Engineer: The target is the N-terminal domain of a bacterial type II secretion system GspE protein.

Target sequence: MAIEEYEKRFGAIAVEQGYISLEQLLEAMKVQVTEDIEQKKHRPIGQILFELGYMSDSQIEEVLDLVVPKNG

Starting nanobody, numbered sequentially like the target: EVQLQASGGGFVQPGGSLRLSCAASGSILFFGAIGWFRQAPGKEREFVSAISGGRPPRSYYADSVKGRFTISRDNSKNTVYLQMNSLRAEDTATYYCAPYYFDYGGTEYDYWGQGTQVTVSS

This is the structural model for those sequences.
Amino acid sequence: MAIEEYEKRFGAIAVEQGYISLEQLLEAMKVQVTEDIEQKKHRPIGQILFELGYMSDSQIEEVLDLVVPKNG
Amino acid sequence: EVQLQASGGGFVQPGGSLRLSCAASGSILFFGAIGWFRQAPGKEREFVSAISGGRPPRSYYADSVKGRFTISRDNSKNTVYLQMNSLRAEDTATYYCAPYYFDYGGTEYDYWGQGTQVTVSS
């Protein structure tokens, strides 16, 4: 649950920022779920989006900053 | 797939310093945060510190270690460091690193490594 909610928030923010479309997010989620089921492994959604060529490393870092709490 | 391995523990006198490393088998760019946890015999595991993957990275500390411990990360080495200064006997524990998920749920201990023993004794 924690990982799933975290990654859904990552994806939603990436779409809201305009870095990816909803369709690109759904494609990456399909890849992720397929790997979880068939290969028993889990790649973070940001890694899949990067390897599909939909997000750059700087865009990933910007979205990660928005996902994590601001006050430590 | 990415494995995290804690190392750098040892024996140190009170007031001393020690630096722990959390080495990843792959890129740490994609983690939201990596956290340090510790467990002394007969005690519950407790949160120590975490560092986020964003830019700039954000650092988080348990109250018991604020001002004495500093967390940092080196993306080029896929490693997170915990600098522990002004060590006390109560810091004696096995230290572990793991992905950290903040308010979305904590991380549970797993086998991301054997942990590294820190012993503070005069």
């Amino acid at each position: 649950m924690a990982i799933e909610e975290y990654e859904k928030r990552f994806g939603a923010i990436a779409v809201e920022q305009g870095y990816i479309s909803l369709e690109q997010l759904l494609e990456a989620m399909k890849v992720q779920v397929t790997e979880d089921i068939e290969q028993k492994k889990h790649r973070p959604i940001g890694q899949i989006l990067f390897e599909l060529g939909y997000m750059s490393d700087s865009q990933i870092e910007e979205v990660l900053d928005l996902v994590v709490p601001k006050n430590g | 797939e990415v494995q995290l391995q804690a190392s750098g523990g040892g024996f140190v006198q009170p007031g001393g310093s020690l630096r722990l490393s959390c080495a990843a088998s792959g890129s740490i760019l994609f983690f939201g945060a990596i956290g340090w946890f510790r467990q002394a015999p007969g005690k519950e595991r407790e949160f120590v510190s975490a560092i986020s993957g964003g830019r700039p990275p954000r650092s988080y500390y348990a109250d018991s270690v604020k001002g004495r411990f500093t967390i940092s990360r080196d993306n080029s080495k896929n490693t997170v460091y915990l600098q522990m200064n002004s060590l006390r006997a109560e810091d004696t524990a096995t230290y572990y690193c793991a992905p950290y998920y903040f308010d979305y749920g904590g991380t549970e201990y797993d086998y991301w490594g054997q942990g590294t023993q820190v012993t503070v004794s005069s």

Analyst: All structures and binding effects here are computed, and no binder has been made or tested.

Engineer: In the binder's CDR2, Pro56 grazes target Asp65. Does P56K enhance binding?

Analyst: Yes, predicted binding improves, making this the current lead. The backbones of Lys56 and binder Arg55 now hydrogen-bond to Asp65, while binder Arg58 loses its salt bridge there. Replacing proline frees a backbone NH, which probably helps.

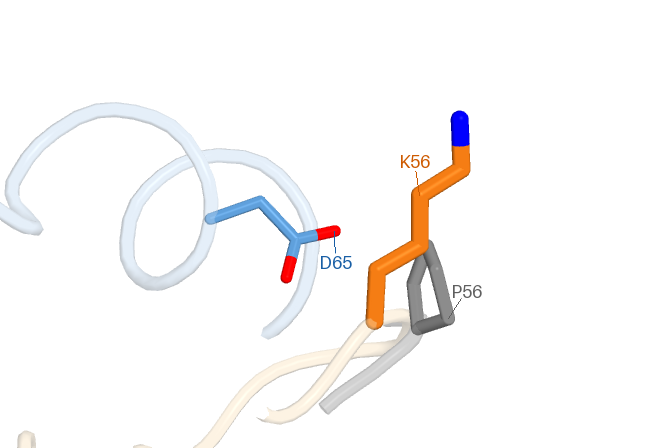
P56K beside target Asp65, with the old side chain gray, the new one orange and target residues blue. Only one of the repeated predictions is pictured each time, with dashes for its possible hydrogen bonds; the discussion ignores those that don't recur across predictions.

Engineer: Binder Gly32 brushes target Tyr6 and Leu64, Gly53 brushes Leu64 and Asp65, and Arg58 hydrogen-bonds to Pro69's backbone. Would G32L, G53N and R58Y together hurt?

Analyst: No, they should help, and all three carry forward. Leu32 nestles against target Tyr6, Val67 and Val68, Tyr58 meets Val68 and Lys70, and Asn53 stays peripheral. Covering that hydrophobic patch plausibly helps, though no mutation is isolated.

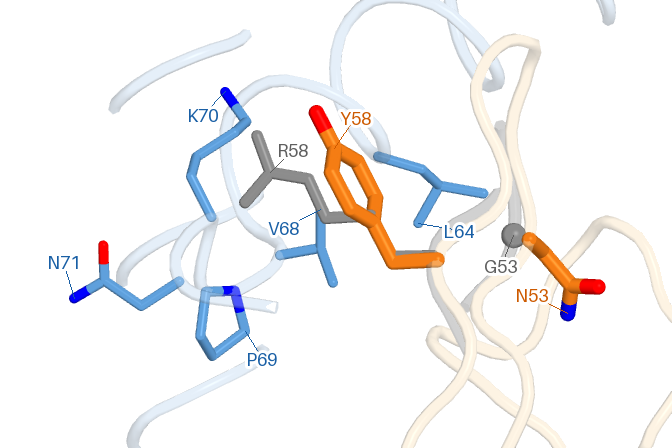
R58Y and G53N with target Leu64 and Val68 through Asn71.

Engineer: Gly106, in CDR3, has no stable target contact. I need a binder at least as good as the current lead. Does G106V clear that bar?

Analyst: Yes, it is predicted to roughly match it, but isn't kept. Valine only skims target Ile3, apparently burying little.

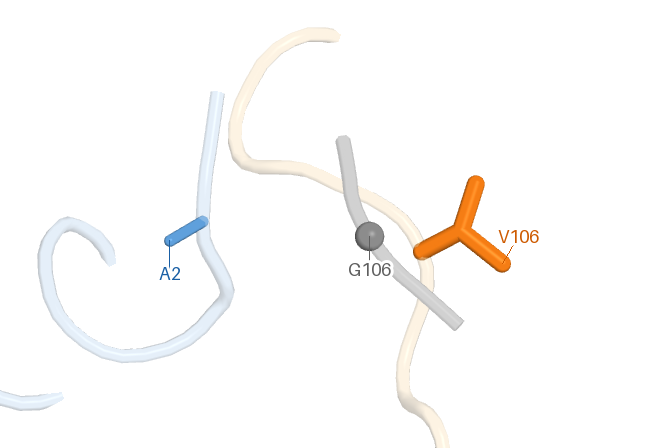
G106V near target Ala2.

Engineer: In CDR1, Leu29 grazes target Ile60, Glu61 and Leu64, and Phe31 rests on Pro44. If we introduced L29H and F31H along with G106V, should we expect improvement?

Analyst: Yes, improvement is expected, and this becomes the current lead. His31 keeps the Pro44 contact, His29 brushes target Asp57 and Leu64, and Val106 skims Ile3. Since G106V alone is neutral, the histidines probably matter, but the contacts don't show why.

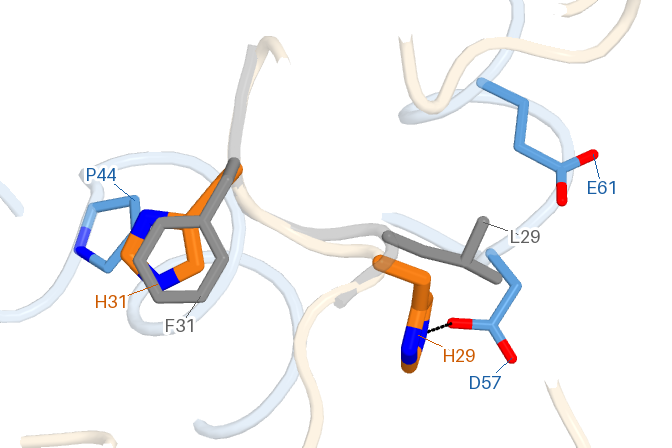
L29H and F31H with target Pro44, Asp57 and Glu61.

Engineer: Binder His31 now sits against target Pro44. Does H31L enhance binding?

Analyst: No, predicted binding drops. Leucine only grazes target Tyr6, Pro44 and Leu64. A flat ring probably fits against proline better than a branched chain does.

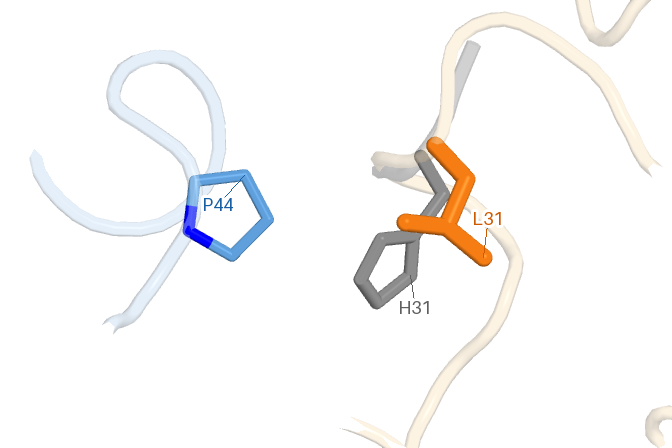
H31L beside target Pro44.

Engineer: Would H31M, replacing that same ring on Pro44, hurt?

Analyst: Yes, it's predicted to hurt. Methionine leaves Pro44 and just brushes target Leu64, suggesting that hydrophobicity alone is not enough here. His31 stays.

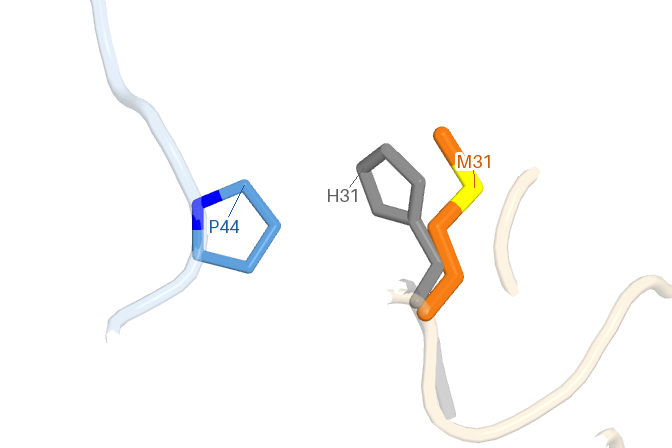
H31M near target Pro44.

Engineer: Pro57, in CDR2, makes no lasting contact. Does P57G at least equal the current lead?

Analyst: Yes, it is predicted to surpass it, and takes over. Gly57 hardly reaches target Asp65, but binder Lys56 now presses against that aspartate. Glycine's flexibility may let the loop settle.

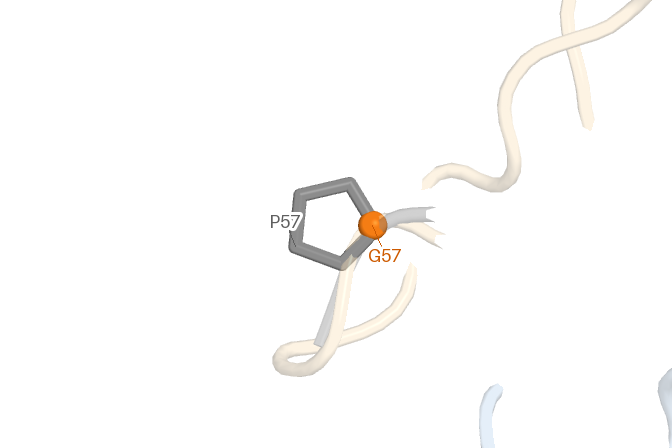
P57G, with no target residue close enough to draw.

Engineer: Phe102, in CDR3, lies on target Pro69. Should we expect F102D to improve the binder?

Analyst: No, expect a steep decline. Asp102 contacts target Met1 instead, hydrogen-bonding to its backbone, and binder Tyr104 loses its packing against Glu5, Tyr6 and Arg9. A small charged group probably cannot replace a ring on this nonpolar surface.

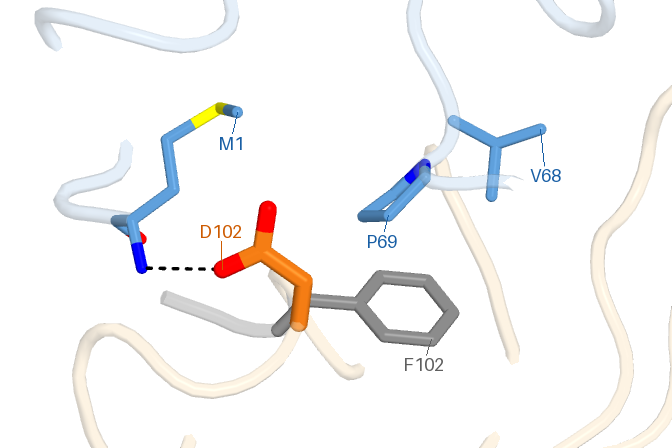
F102D with target Met1, Val68 and Pro69.

Engineer: Binder Ser27 grazes target Gln47, and His31 meets Pro44. Tyr104 lies against Glu5, Tyr6, Arg9 and Val67, hydrogen-bonding to Arg9 and Val67's backbone. Do S27Q, H31W and Y104W enhance binding?

Analyst: No, the model has them weakening it. Gln27 loses contact, while Trp31 covers Pro44 and target His42 as binder Phe30 leaves Pro44 and Gly46. Trp104 keeps the packing but neither hydrogen bond. The missing hydroxyl is one suspect, crowding in CDR1 another.

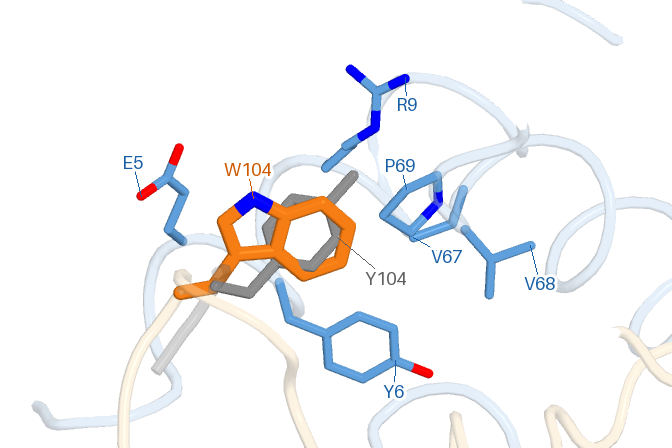
Y104W with target Glu5, Tyr6, Arg9 and Val67 through Pro69.

Engineer: Binder Gly105 lightly touches target Ile3. Would G105P hurt?

Analyst: No, it should help, actually, and it becomes the current lead. Pro105 leans on target Glu5, and may also stiffen CDR3 beside Tyr104.

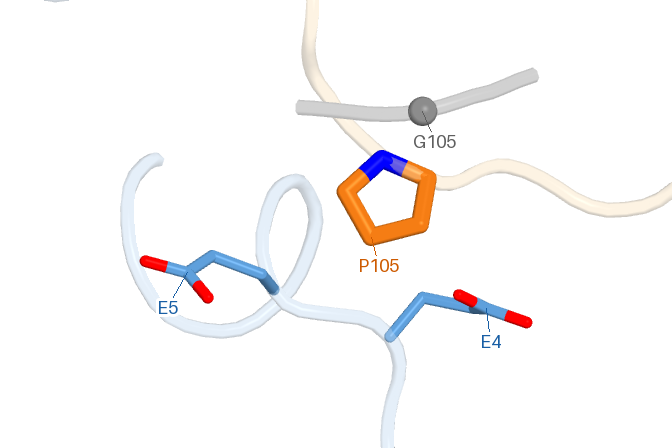
G105P with target Glu4 and Glu5.

Engineer: Binder Ser59 has no steady partner, Tyr101 rests on target Tyr6, and Val106 skims Glu4 and Tyr6. Is the variant with S59A, Y101W and V106P at least as good?

Analyst: No, it is predicted to fall far short. Trp101 shifts to target Ile3, Ala59 and Pro106 hold no contacts, and binder Tyr104 loses Glu5 and Val67. The larger ring or a second consecutive proline may distort CDR3.

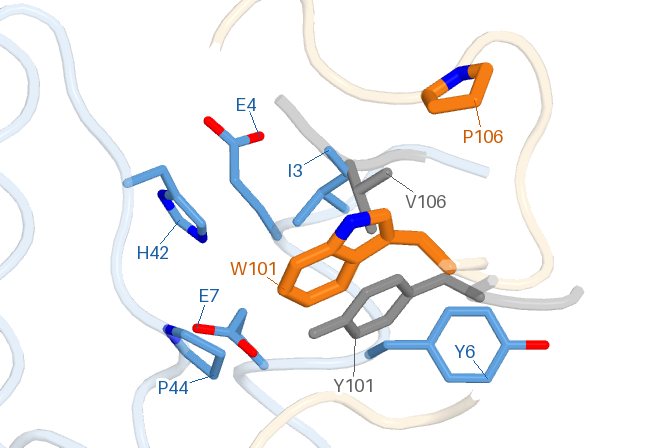
Y101W and V106P with target Ile3, Glu4, Tyr6, Glu7, His42 and Pro44.

Engineer: Binder Arg55 hydrogen-bonds to target Ser58 and, through its backbone, to Asp65. If we introduced R55N, should we expect improvement?

Analyst: No, expect a large decline. The backbone bond survives, but the Ser58 bond goes, and binder Tyr104 loses packing against Glu5, Tyr6 and Val67. Asparagine probably lacks the reach, and it gives up a positive charge near acidic residues.

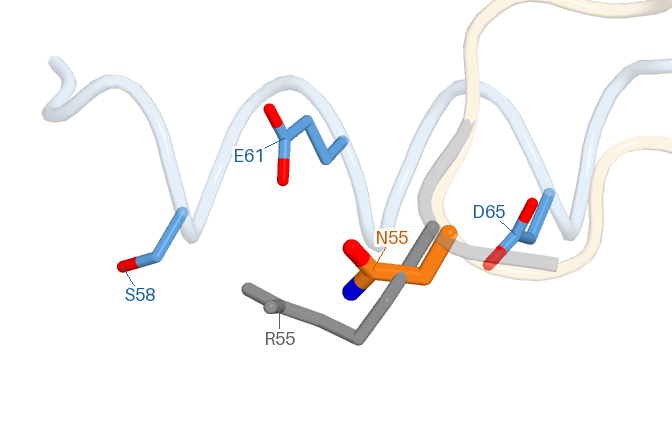
R55N with target Ser58, Glu61 and Asp65.

Engineer: Binder Ser27 grazes target Gln47, Leu32 contacts Tyr6, Val67 and Val68, and Tyr109 covers Lys41 and His42. Do S27N, L32I and Y109S enhance binding?

Analyst: No, computed binding falls sharply. Asn27 sits closer against Gln47 and Ile32 keeps leucine's partners, but Ser109 holds nothing. Losing that aromatic cover is the likeliest cause, though it isn't isolated.

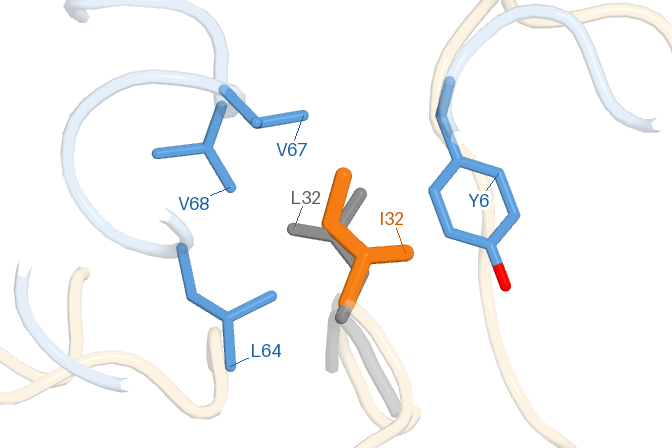
L32I with target Tyr6, Leu64, Val67 and Val68.

Engineer: Binder Ser59 is still unengaged, Phe102 lies on target Val68 and Pro69, and Thr107 meets His42. Would S59G, F102W and T107D hurt?

Analyst: Yes, they're predicted to hurt badly. Gly59 and Asp107 have no stable contacts. Trp102 keeps its site and reaches target Tyr6, which binder Tyr101 and Tyr104 lose. The bigger ring may displace its neighbours, but the lost His42 contact could also contribute.

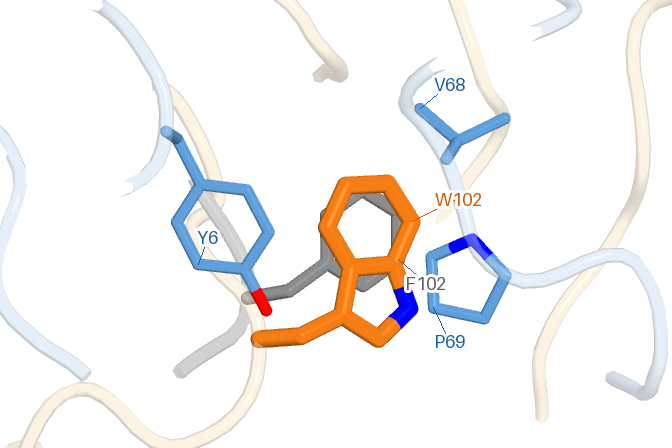
F102W with target Tyr6, Val68 and Pro69.

Engineer: Binder Gly57 just brushes target Asp65. Does G57Y match the current lead or better?

Analyst: No, the prediction puts it far below. Tyrosine finds no partner, and binder Lys56 stops pressing on Asp65. With glycine also beating proline, this turn seems to need backbone freedom.

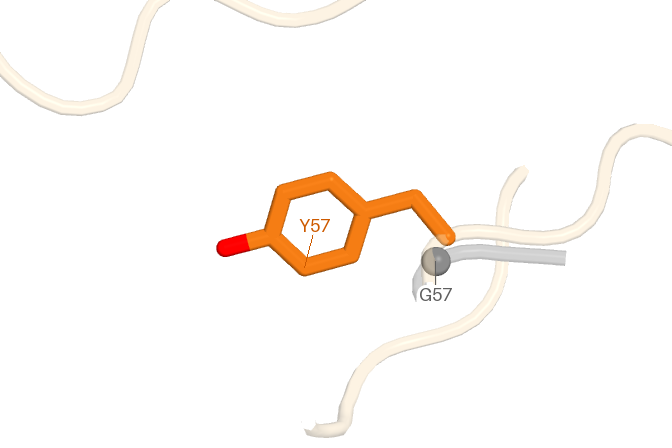
G57Y, with no target residue close enough to draw.

Engineer: Back to binder Arg55, bonded to target Ser58 and Asp65. Should we expect R55K to improve things?

Analyst: No, expect a major drop. Lysine keeps the backbone bond and lies against target Glu61, but misses Ser58, while binder Tyr101 and Tyr104 lose Tyr6. Charge alone seems insufficient: the asparagine and lysine results both point to arginine's long, hydrogen-bonding guanidinium side chain.

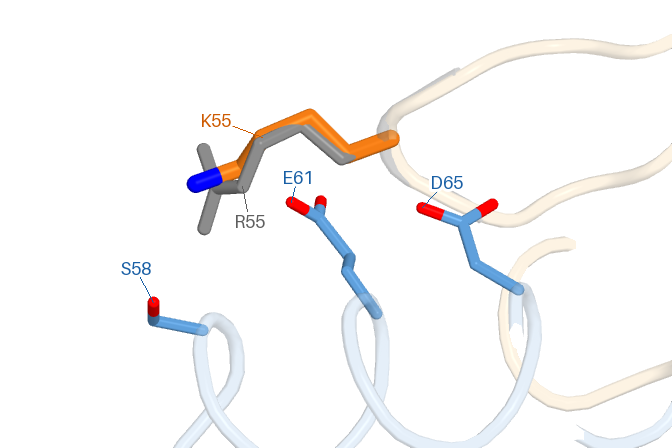
R55K with target Ser58, Glu61 and Asp65.

Engineer: Binder Gly54 grazes target Glu61, Leu64 and Asp65, Lys56 grips Asp65, and Val106 skims Glu4 and Tyr6. Do G54I, K56D and V106K enhance binding?

Analyst: No, predicted binding is far worse, and the model cannot place this variant reliably, so its contacts are unknown. Asp56 might repel Asp65, and Ile54 might crowd the target's helix.

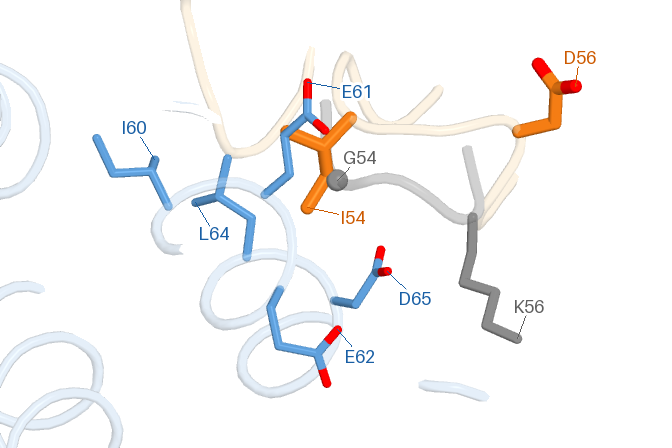
G54I and K56D, laid onto the earlier design's pose, with target Ile60, Glu61, Glu62, Leu64 and Asp65.

Engineer: Which design is best overall?

Analyst: The lead reached with G105P, which also carries L29H, F31H, G32L, G53N, P56K, P57G, R58Y and G106V. It is predicted to bind far better than the start, with a confidently modelled interface.

Final sequence: EVQLQASGGGFVQPGGSLRLSCAASGSIHFHLAIGWFRQAPGKEREFVSAISNGRKGYSYYADSVKGRFTISRDNSKNTVYLQMNSLRAEDTATYYCAPYYFDYPVTEYDYWGQGTQVTVSS

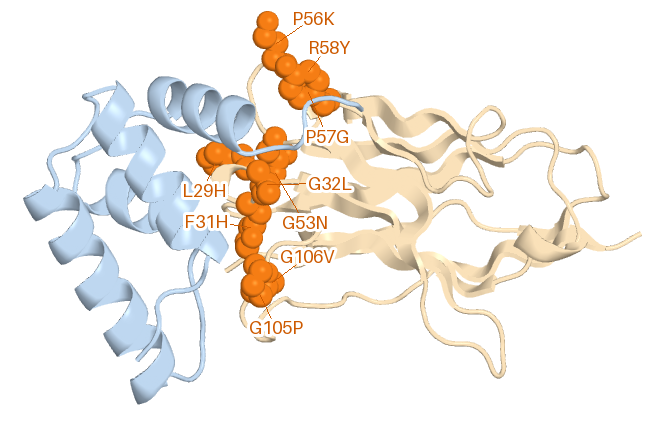
The whole final complex, with the target pale blue, the binder pale orange and side chains that differ from the start as orange spheres.

Engineer: What does this target want from a binder?

Analyst: The predictions favor hydrophobic and aromatic cover of target Tyr6 and Val67 through Pro69, supplied by binder Leu32, Tyr58, Tyr101, Phe102 and Tyr104. Binder Tyr104 and Tyr60 add hydrogen bonds to the backbone of that stretch, and Pro105 rests on target Glu5.

In CDR1, they favor a modest ring, His31, on target Pro44, with Phe30 against target Gln47, Phe50 and Ile60. Binder Thr107 and Tyr109 cover target His42, the tyrosine also reaching Lys41. CDR2 does best with Arg55 reaching target Ser58, the backbones of Arg55 and Lys56 bonding to Asp65, and a flexible Gly57.

They argue against leucine or methionine at binder position 31, asparagine or lysine at 55, proline or tyrosine at 57, and aspartate at 102. Tryptophan at 31, 101, 102 or 104, serine at 109 and aspartate at 56 also look risky, though these appear only alongside other mutations.